The target was the ribosomal silencing factor RsfS from Bacillota.

Target sequence: MDQLTRVVIDAIEDKKGTDIRVYDMKTLSPFMDTMIVCSTQNLRQNNAVVQSIKDKLKEEGLECDMRVEGRQDSKWILVDLKDVVVNVFVQDERDFYGLDKLYRDVFIDRTEEADSTGEEPGA

Starting nanobody, numbered sequentially along the chain: QVQLVETGGGLVQAGGSLRLSCAASGNISSILFMGWFRQAPGKQRELVAAILGSRIPIYADSVKGRFTISRDNTKGSVYLQMNSLKPEDTAVYYCAAKATTSSGSMKPYWGRGTQVTVSS

This is the structural model for those sequences.
């Protein structure tokens, strides 16, 4: 899992985003490598997650354009980092659009990440 | 008031093509999502294809390589080119959007649906 994806996940977790799912989109889309979907409890938390992503990318010195679709009063915010696209949902909105079901076959199981300093994962 | 109007459905033989169009009207200020769902008899509604934000097409695995979605951002229209149609593509196809009007919140909008029937 690349550095950009890890930084985004950490940023989401810092603001208590939940049910973070990561999808490998390389075989399905020429427009992105990775899609991330996560849940929050309310609009304020949606916006906090987006700001956390911005702040953490700056802290890590990662150069990327960041485009945000959705207003601060939106239950669904799309954060476009070119190779990584993040979908931040208030929990009730997520199931309606079905992105998790649509891409279940390309889901990346993060529980198989190596326990030590980047040792080769099993597959 | 946002209204979505689908056109282009019909009967076609397997291997054929159809092009669906969906025109959006009303005071739309931004569109997060616009695309197509379908529902076959006895099945749950499923997402077929959509444009996320301004530029990112997504496709169900069952239609990838056969269907192409495009969007005319100046008209607020979305088009679904369906090639190499199969009998299992038979369904009612619904245009759907998640969009903001000038007055506020991001809301879902649905078309009335158009029937696509693919005969063997």
């Amino acid at each position: 899992m690349d550095q950009l994806t890890r930084v985004v996940i950490d940023a989401i977790e810092d603001k208590k985003g939940t049910d973070i799912r990561v999808y490998d989109m390389k075989t399905l889309s020429p427009f992105m490598d990775t899609m991330i979907v996560c849940s929050t409890q309310n609009l304020r938390q949606n916006n906090a997650v987006v700001q956390s992503i911005k702040d953490k990318l700056k802290e890590e010195g990662l150069e990327c354009d960041m485009r945000v679709e959705g207003r601060q009063d939106s239950k669904w915010i799309l954060v476009d980092l070119k190779d990584v696209v993040v979908n931040v949902f208030v929990q009730d909105e997520r199931d309606f659009y079905g992105l998790d079901k649509l891409y279940r076959d390309v889901f990346i199981d993060r529980t198989e990440e190596a326990d030590s300093t980047g040792e080769e994962p099993g597959a | 008031q946002v209204q979505l109007v689908e056109t282009g459905g019909g009967l076609v033989q397997a291997g054929g093509s159809l092009r669906l169009s969906c025109a959006a009207s009303g005071n739309i200020s931004s569109i997060l999502f616009m695309g197509w769902f379908r529902q076959a008899p006895g099945k749950q509604r499923e997402l077929v294809a959509a444009i996320l934000g301004s530029r990112i097409p997504i496709y169900a695995d069952s239609v990838k390589g056969r269907f192409t979605i495009s969007r005319d951002n100046t008209k607020g229209s979305v088009y679904l080119q369906m090639n190499s149609l199969k009998p299992e593509d038979t369904a009612v196809y619904y245009c759907a959007a998640k969009a903001t009007t000038s007055s506020g919140s991001m809301k879902p909008y649905w078309g009335r649906g158009t029937q696509v029937t693919v005969s063997s």

All structures and changes in binding described here were predicted, not measured.

The first design introduced L52Y and M106N into the starting nanobody, the initial template, and was predicted to be harmful. Binder L52 in CDR2 had packed against target W76, while M106 in CDR3 only grazed target G70 and S74. The variant could not be placed reliably, leaving the cause unclear, though tyrosine may have been too bulky beside W76.

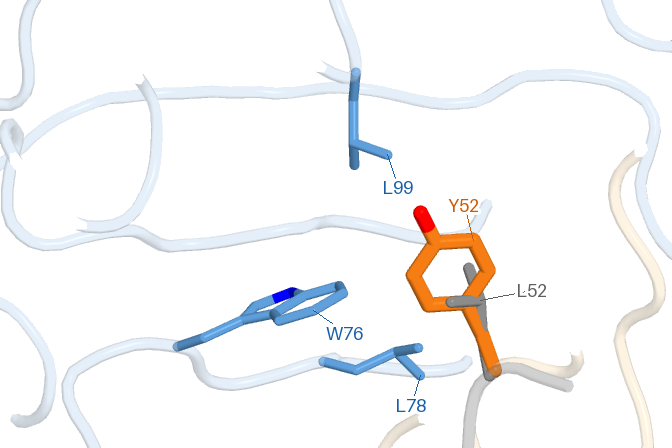
L52Y near target W76, L78 and L99, with the old side chain gray, the new one orange and target residues blue. Only one of the repeated predictions is pictured each time, with dashes for its possible hydrogen bonds; the text counts only contacts that most of the models share.

Combining F33A, R55S, M106D and K107R was expected to hurt. No dependable binding mode emerged. In the template, F33 in CDR1 lay against target W76 and Y97, and R55 in CDR2 formed a salt bridge with target D80. Removing both an aromatic ring and a paired charge was a plausible cause.

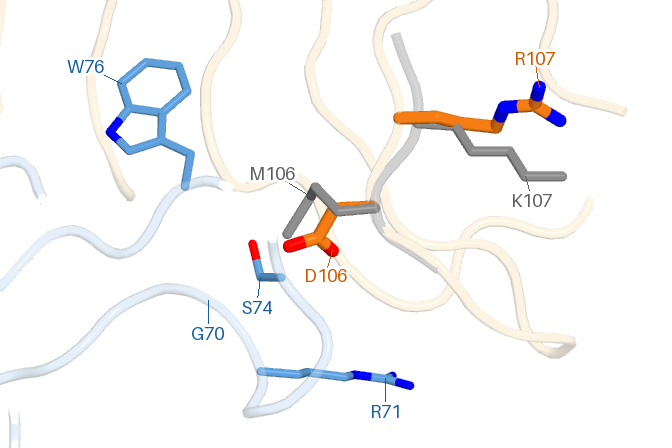
M106D and K107R laid onto the template's pose, near target G70, R71, S74 and W76.

A design with F33Y, L52F, S54V and S105G was expected to reduce affinity. It enlarged two binder side chains that met target W76, at positions 33 and 52, and may have crowded that ring. With four substitutions and an uncertain pose, none could be singled out.

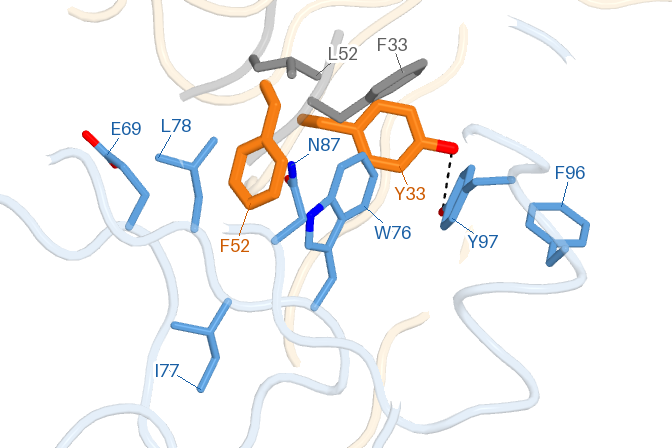
L52F and F33Y among target residues including W76, L78, F96 and Y97.

L32V with M106F was predicted to be harmful. Binder L32 in CDR1 had rested on target E69 and W76, and M106 had been at the fringe of the target loop containing S74. A rigid ring may have suited that polar loop poorly, but no trustworthy complex was available to confirm it.

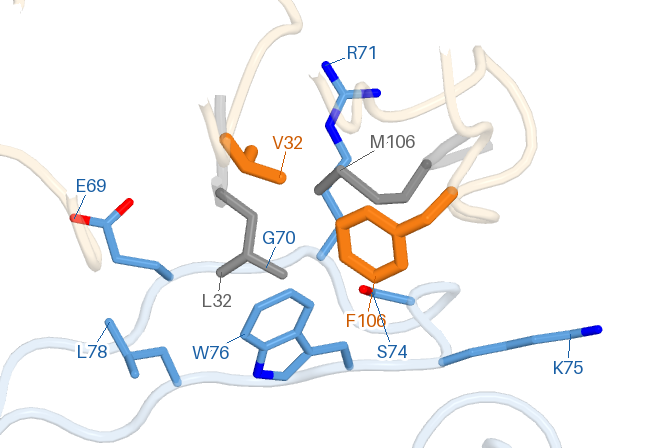
M106F and L32V laid onto the template's pose, near target E69, S74, K75 and W76.

On its own, M106D was expected to enhance affinity, and this design became the template. Where methionine had hardly reached target S74, aspartate packed against it and formed a hydrogen bond, suggesting that the loop preferred a short polar partner. Elsewhere, binder S54 gained a backbone hydrogen bond to target E69, and a like-charge approach between binder D61 and target D105 disappeared. The companions of M106D in the second design had evidently masked its benefit.

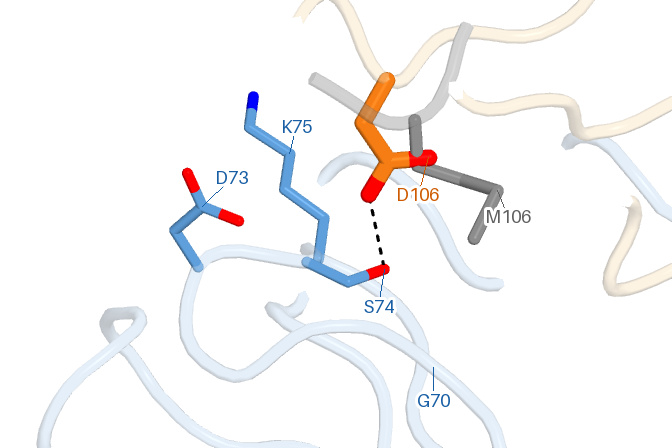
M106D beside target G70, D73, S74 and K75.

The pairing of S54W and T100Q was expected to hurt. In CDR2, tryptophan traded serine's hydrogen bonds with target R67 and E69 for packing against R67, and framework L47 lost contact with target L102. New hydrogen bonds from binder Q100 to target D73 and the R71 backbone, and from binder R55 to the target backbone, apparently did not compensate.

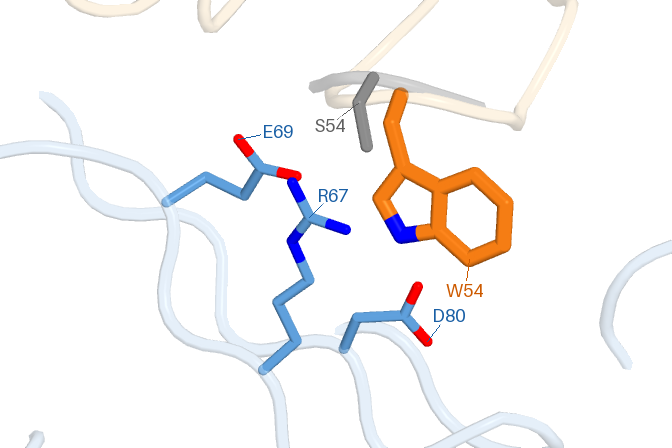
S54W beside target R67, E69 and D80.

L52Y together with P57S was predicted to be very harmful, and no convincing pose was found. The replaced CDR2 residues had each touched a target aromatic ring, L52 meeting W76 and P57 meeting F31. Enlarging one and making the other polar may have disturbed both contacts.

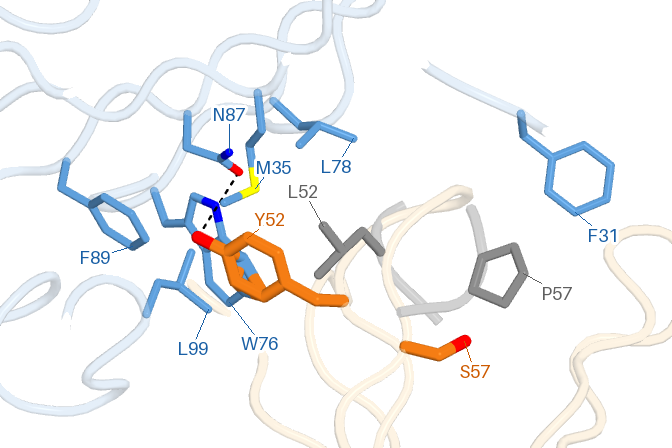
L52Y and P57S with target residues including F31, M35, W76 and L78.

L32V and S54Y were together predicted to be helpful, and both were carried forward. Valine kept leucine's contacts with target E69 and W76, while tyrosine gave up serine's hydrogen bonds to lie against target R67. The target backbone gained hydrogen bonds at G70 from binder S30, and at F31 and K82 from binder R55, although framework contacts with target L102 and T27 were lost. Much the same rearrangement had accompanied tryptophan at position 54, so these contacts did not fully explain the different outcome.

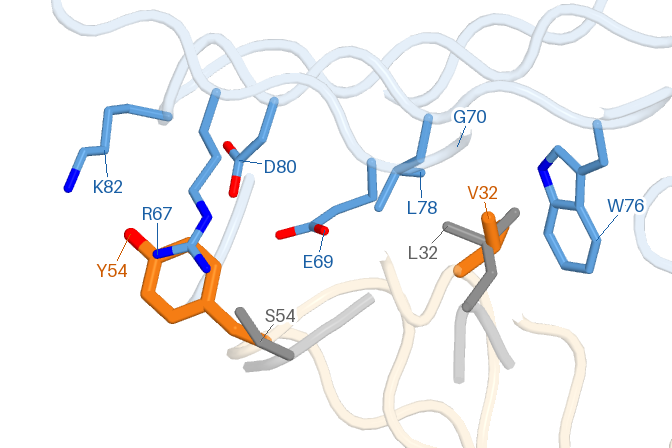
L32V and S54Y with target residues including R67, E69, W76 and K82.

The single substitution R55N was expected to reduce affinity sharply. Arginine had formed a salt bridge with target D80 and hydrogen bonds with the backbone of target F31 and K82, whereas asparagine made no lasting contact. Arginine's reach and charge appeared to be worth far more than any repulsion from nearby K82.

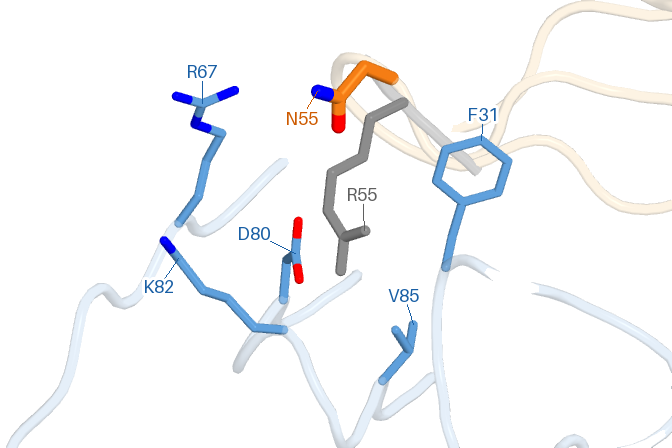
R55N near target F31, R67, D80, K82 and V85.

A design carrying Y54E and D106S was expected to hurt badly. Binder Y54 had lain against target R67, and D106 was by then hydrogen bonded to the backbone of target K75. Losing the ring and the charge beside those basic residues may have mattered, but the variant's placement was too uncertain to tell.

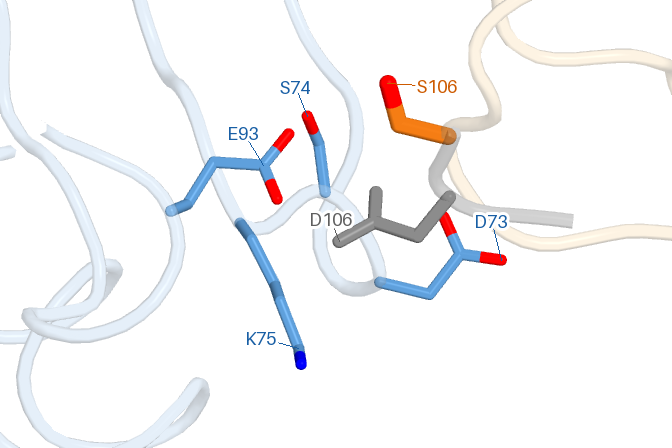
D106S laid onto the template's pose, near target D73, S74, K75 and E93.

L52I with I56F was predicted to be highly harmful and gave no reliable complex. In the template, L52 touched target W76 and L78, and I56 touched target M32 and V85. Both replacements were still hydrophobic, which suggested that this surface was sensitive to branching or size.

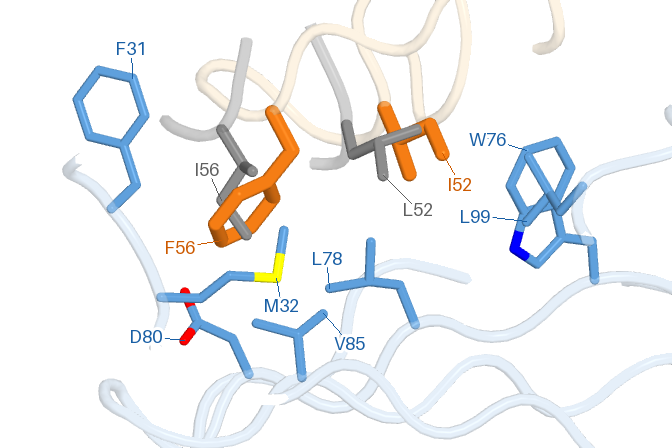
I56F and L52I with target residues including M32, W76, L78 and V85.

Taken together, P57Y, Y59V, K98D and S102R were expected to help, and the design became the template. Binder Y57 kept the contact with target F31, while V59 and R102 had no consistent partner. In CDR3, D98 formed a hydrogen bond with target Y97 but turned a salt bridge with target E93 into a like-charge pairing. Framework F37 gained packing against target Y97, and framework R45 bonded to the backbone of target F96. These gains may have outweighed lost contacts with target G70, L78 and M32, though no single substitution could be credited.

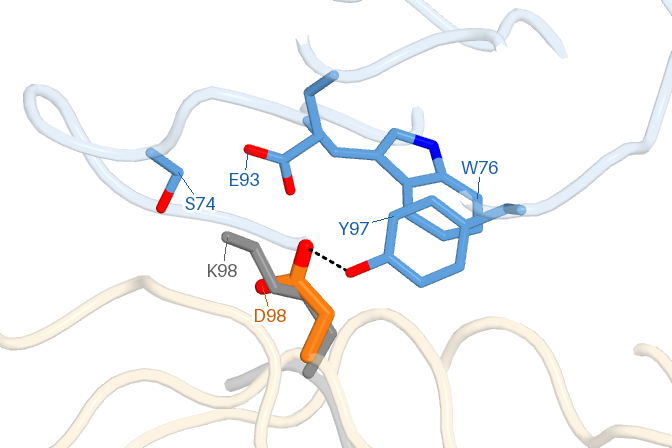
K98D beside target S74, W76, E93 and Y97.

V32L combined with R55S was expected to reduce affinity greatly. The binding mode was unresolved, but serine could hardly have replaced arginine's bonds to target D80 and the nearby backbone. Given the R55N result, that loss seemed a likelier cause than restoring leucine beside target E69 and W76.

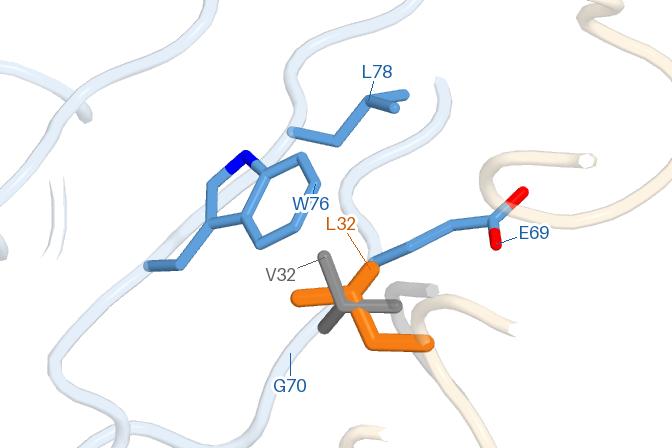
V32L near target E69, G70, W76 and L78.

For S29P, V32L, Y54E and Y57P, the combined effect was predicted to be very harmful. Binder L32 added contact with target L78, and E54 formed a salt bridge with target R67, though it also approached the like charge of target E69. Binder P29 in CDR1 lost serine's hydrogen bond to target R71, and binder R45 and R55 lost their bonds to the target backbone. Those losses and the repulsion may have outweighed both the new salt bridge and the contacts regained by framework L47 and K64.

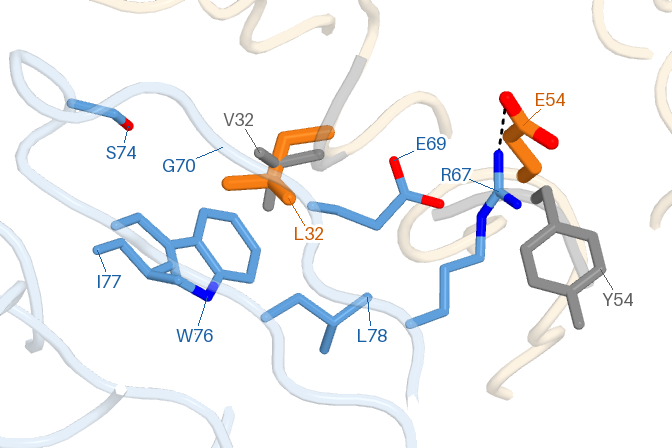
V32L and Y54E with target residues including R67, E69, W76 and L78.

S29P with G104R was expected to enhance affinity, and both entered the template. Their own contacts did not explain this, since proline gave up the hydrogen bond to target R71 and arginine found no steady partner. The benefit may have been indirect: binder V32, F37 and L47 gained packing against target L78, F96 and L102, respectively. Binder D98 also no longer sat close to target E93, although binder I58 lost contact with target Y103.

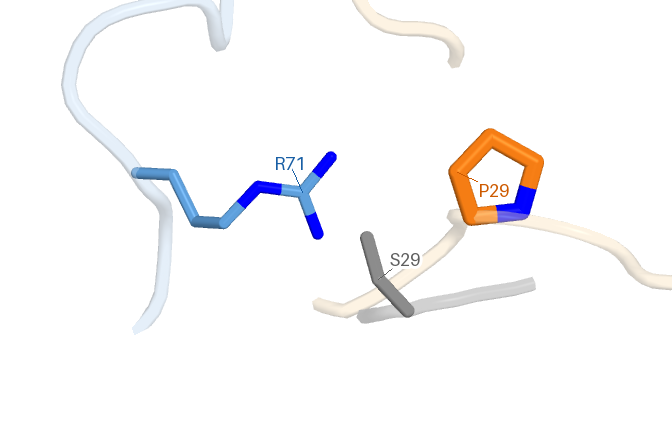
S29P beside target R71, with the previous binder laid onto the new pose.

A design with P29E and V59I was expected to hurt considerably and could not be positioned with confidence. Binder P29 had only brushed target R71, and V59 had made no regular contact, so the interface offered little explanation.

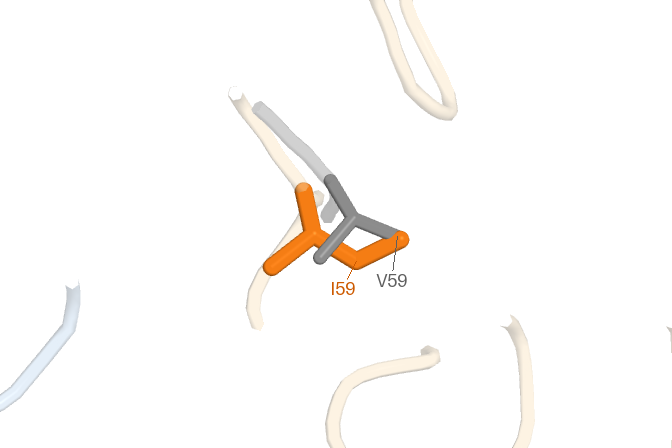
V59I, with no target residue close enough to be drawn.

G53R and T100K were jointly predicted to be strongly harmful. Binder G53 had been just within reach of target E69 and L78, and T100 had rested on target D73. Despite those acidic neighbours, the long basic side chains may have lacked room, an inference left untested for want of a credible pose.

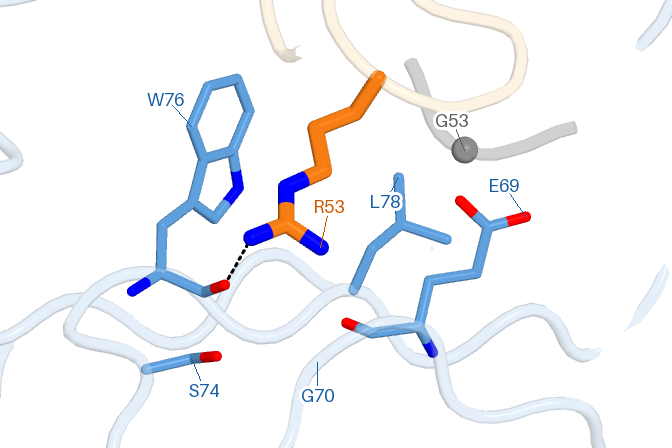
G53R near target E69, G70, S74, W76 and L78.

The set P29D, I56L, A96Y and T101Y was expected to reduce affinity substantially, with no well-defined complex. Binder I56 had packed against target F31 and V85, and A96 against target F96. Binder T101 had touched target L43 and K75 while bonding to the backbone of target D73. Tyrosines in place of two small CDR3 residues may have disrupted that close fit.

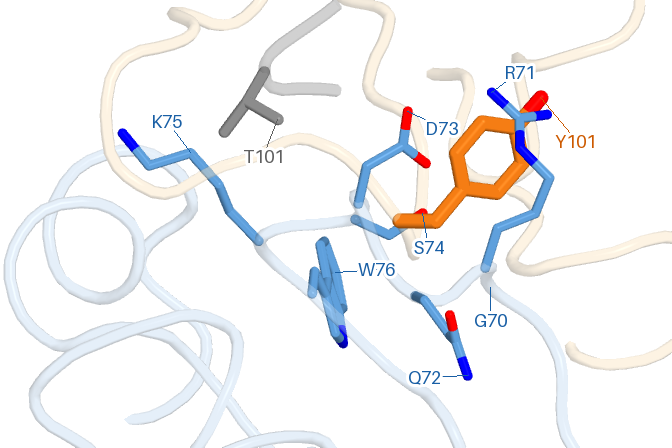
T101Y laid onto the template's pose, beside the target segment from G70 to W76.

The best design overall was the template established by S29P and G104R, which also carried L32V, S54Y, P57Y, Y59V, K98D, S102R and M106D. Together these substitutions were expected to enhance affinity greatly over the starting nanobody, and the interface was modelled with confidence.

Final sequence: QVQLVETGGGLVQAGGSLRLSCAASGNIPSIVFMGWFRQAPGKQRELVAAILGYRIYIVADSVKGRFTISRDNTKGSVYLQMNSLKPEDTAVYYCAADATTRSRSDKPYWGRGTQVTVSS

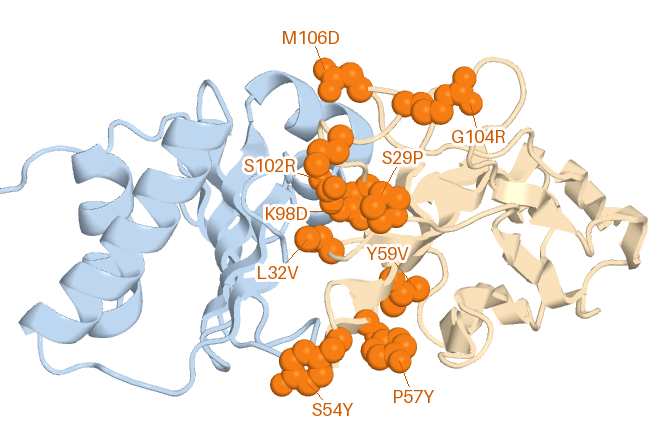
The whole final complex, with the target pale blue, the binder pale orange and side chains that differ from the start as orange spheres.

The predictions favored a binder that covered target W76, L78 and Y97 with closely fitting hydrophobic side chains: valine at 32, phenylalanine at 33 and leucine at 52. Binder I56 and Y57 extended this packing to the target's F31 and V85 patch, while binder F37, R45, A96, P108 and W110 gathered around target F96. Tyrosine at binder position 54 lay against target R67 and formed a hydrogen bond with target K82.

The clearest preferences, each isolated by a single substitution, were arginine at binder position 55, reaching target D80 and the neighbouring backbone, and aspartate at 106, which ended in a salt bridge with target K75. The same target loop was held at D73 by binder T100 and T101 and by a salt bridge from binder R102.

The predictions argued most directly against shortening binder R55. Designs also fared worse with aromatic or beta-branched residues at binder position 52, glutamate at 54, acidic residues at 29, replacements for I56, or bulky residues at 53, 96, 100 and 101. Those warnings were less certain because they came from combined substitutions, and L32V, M106D and S29P had each appeared in a losing design before being kept in a better one.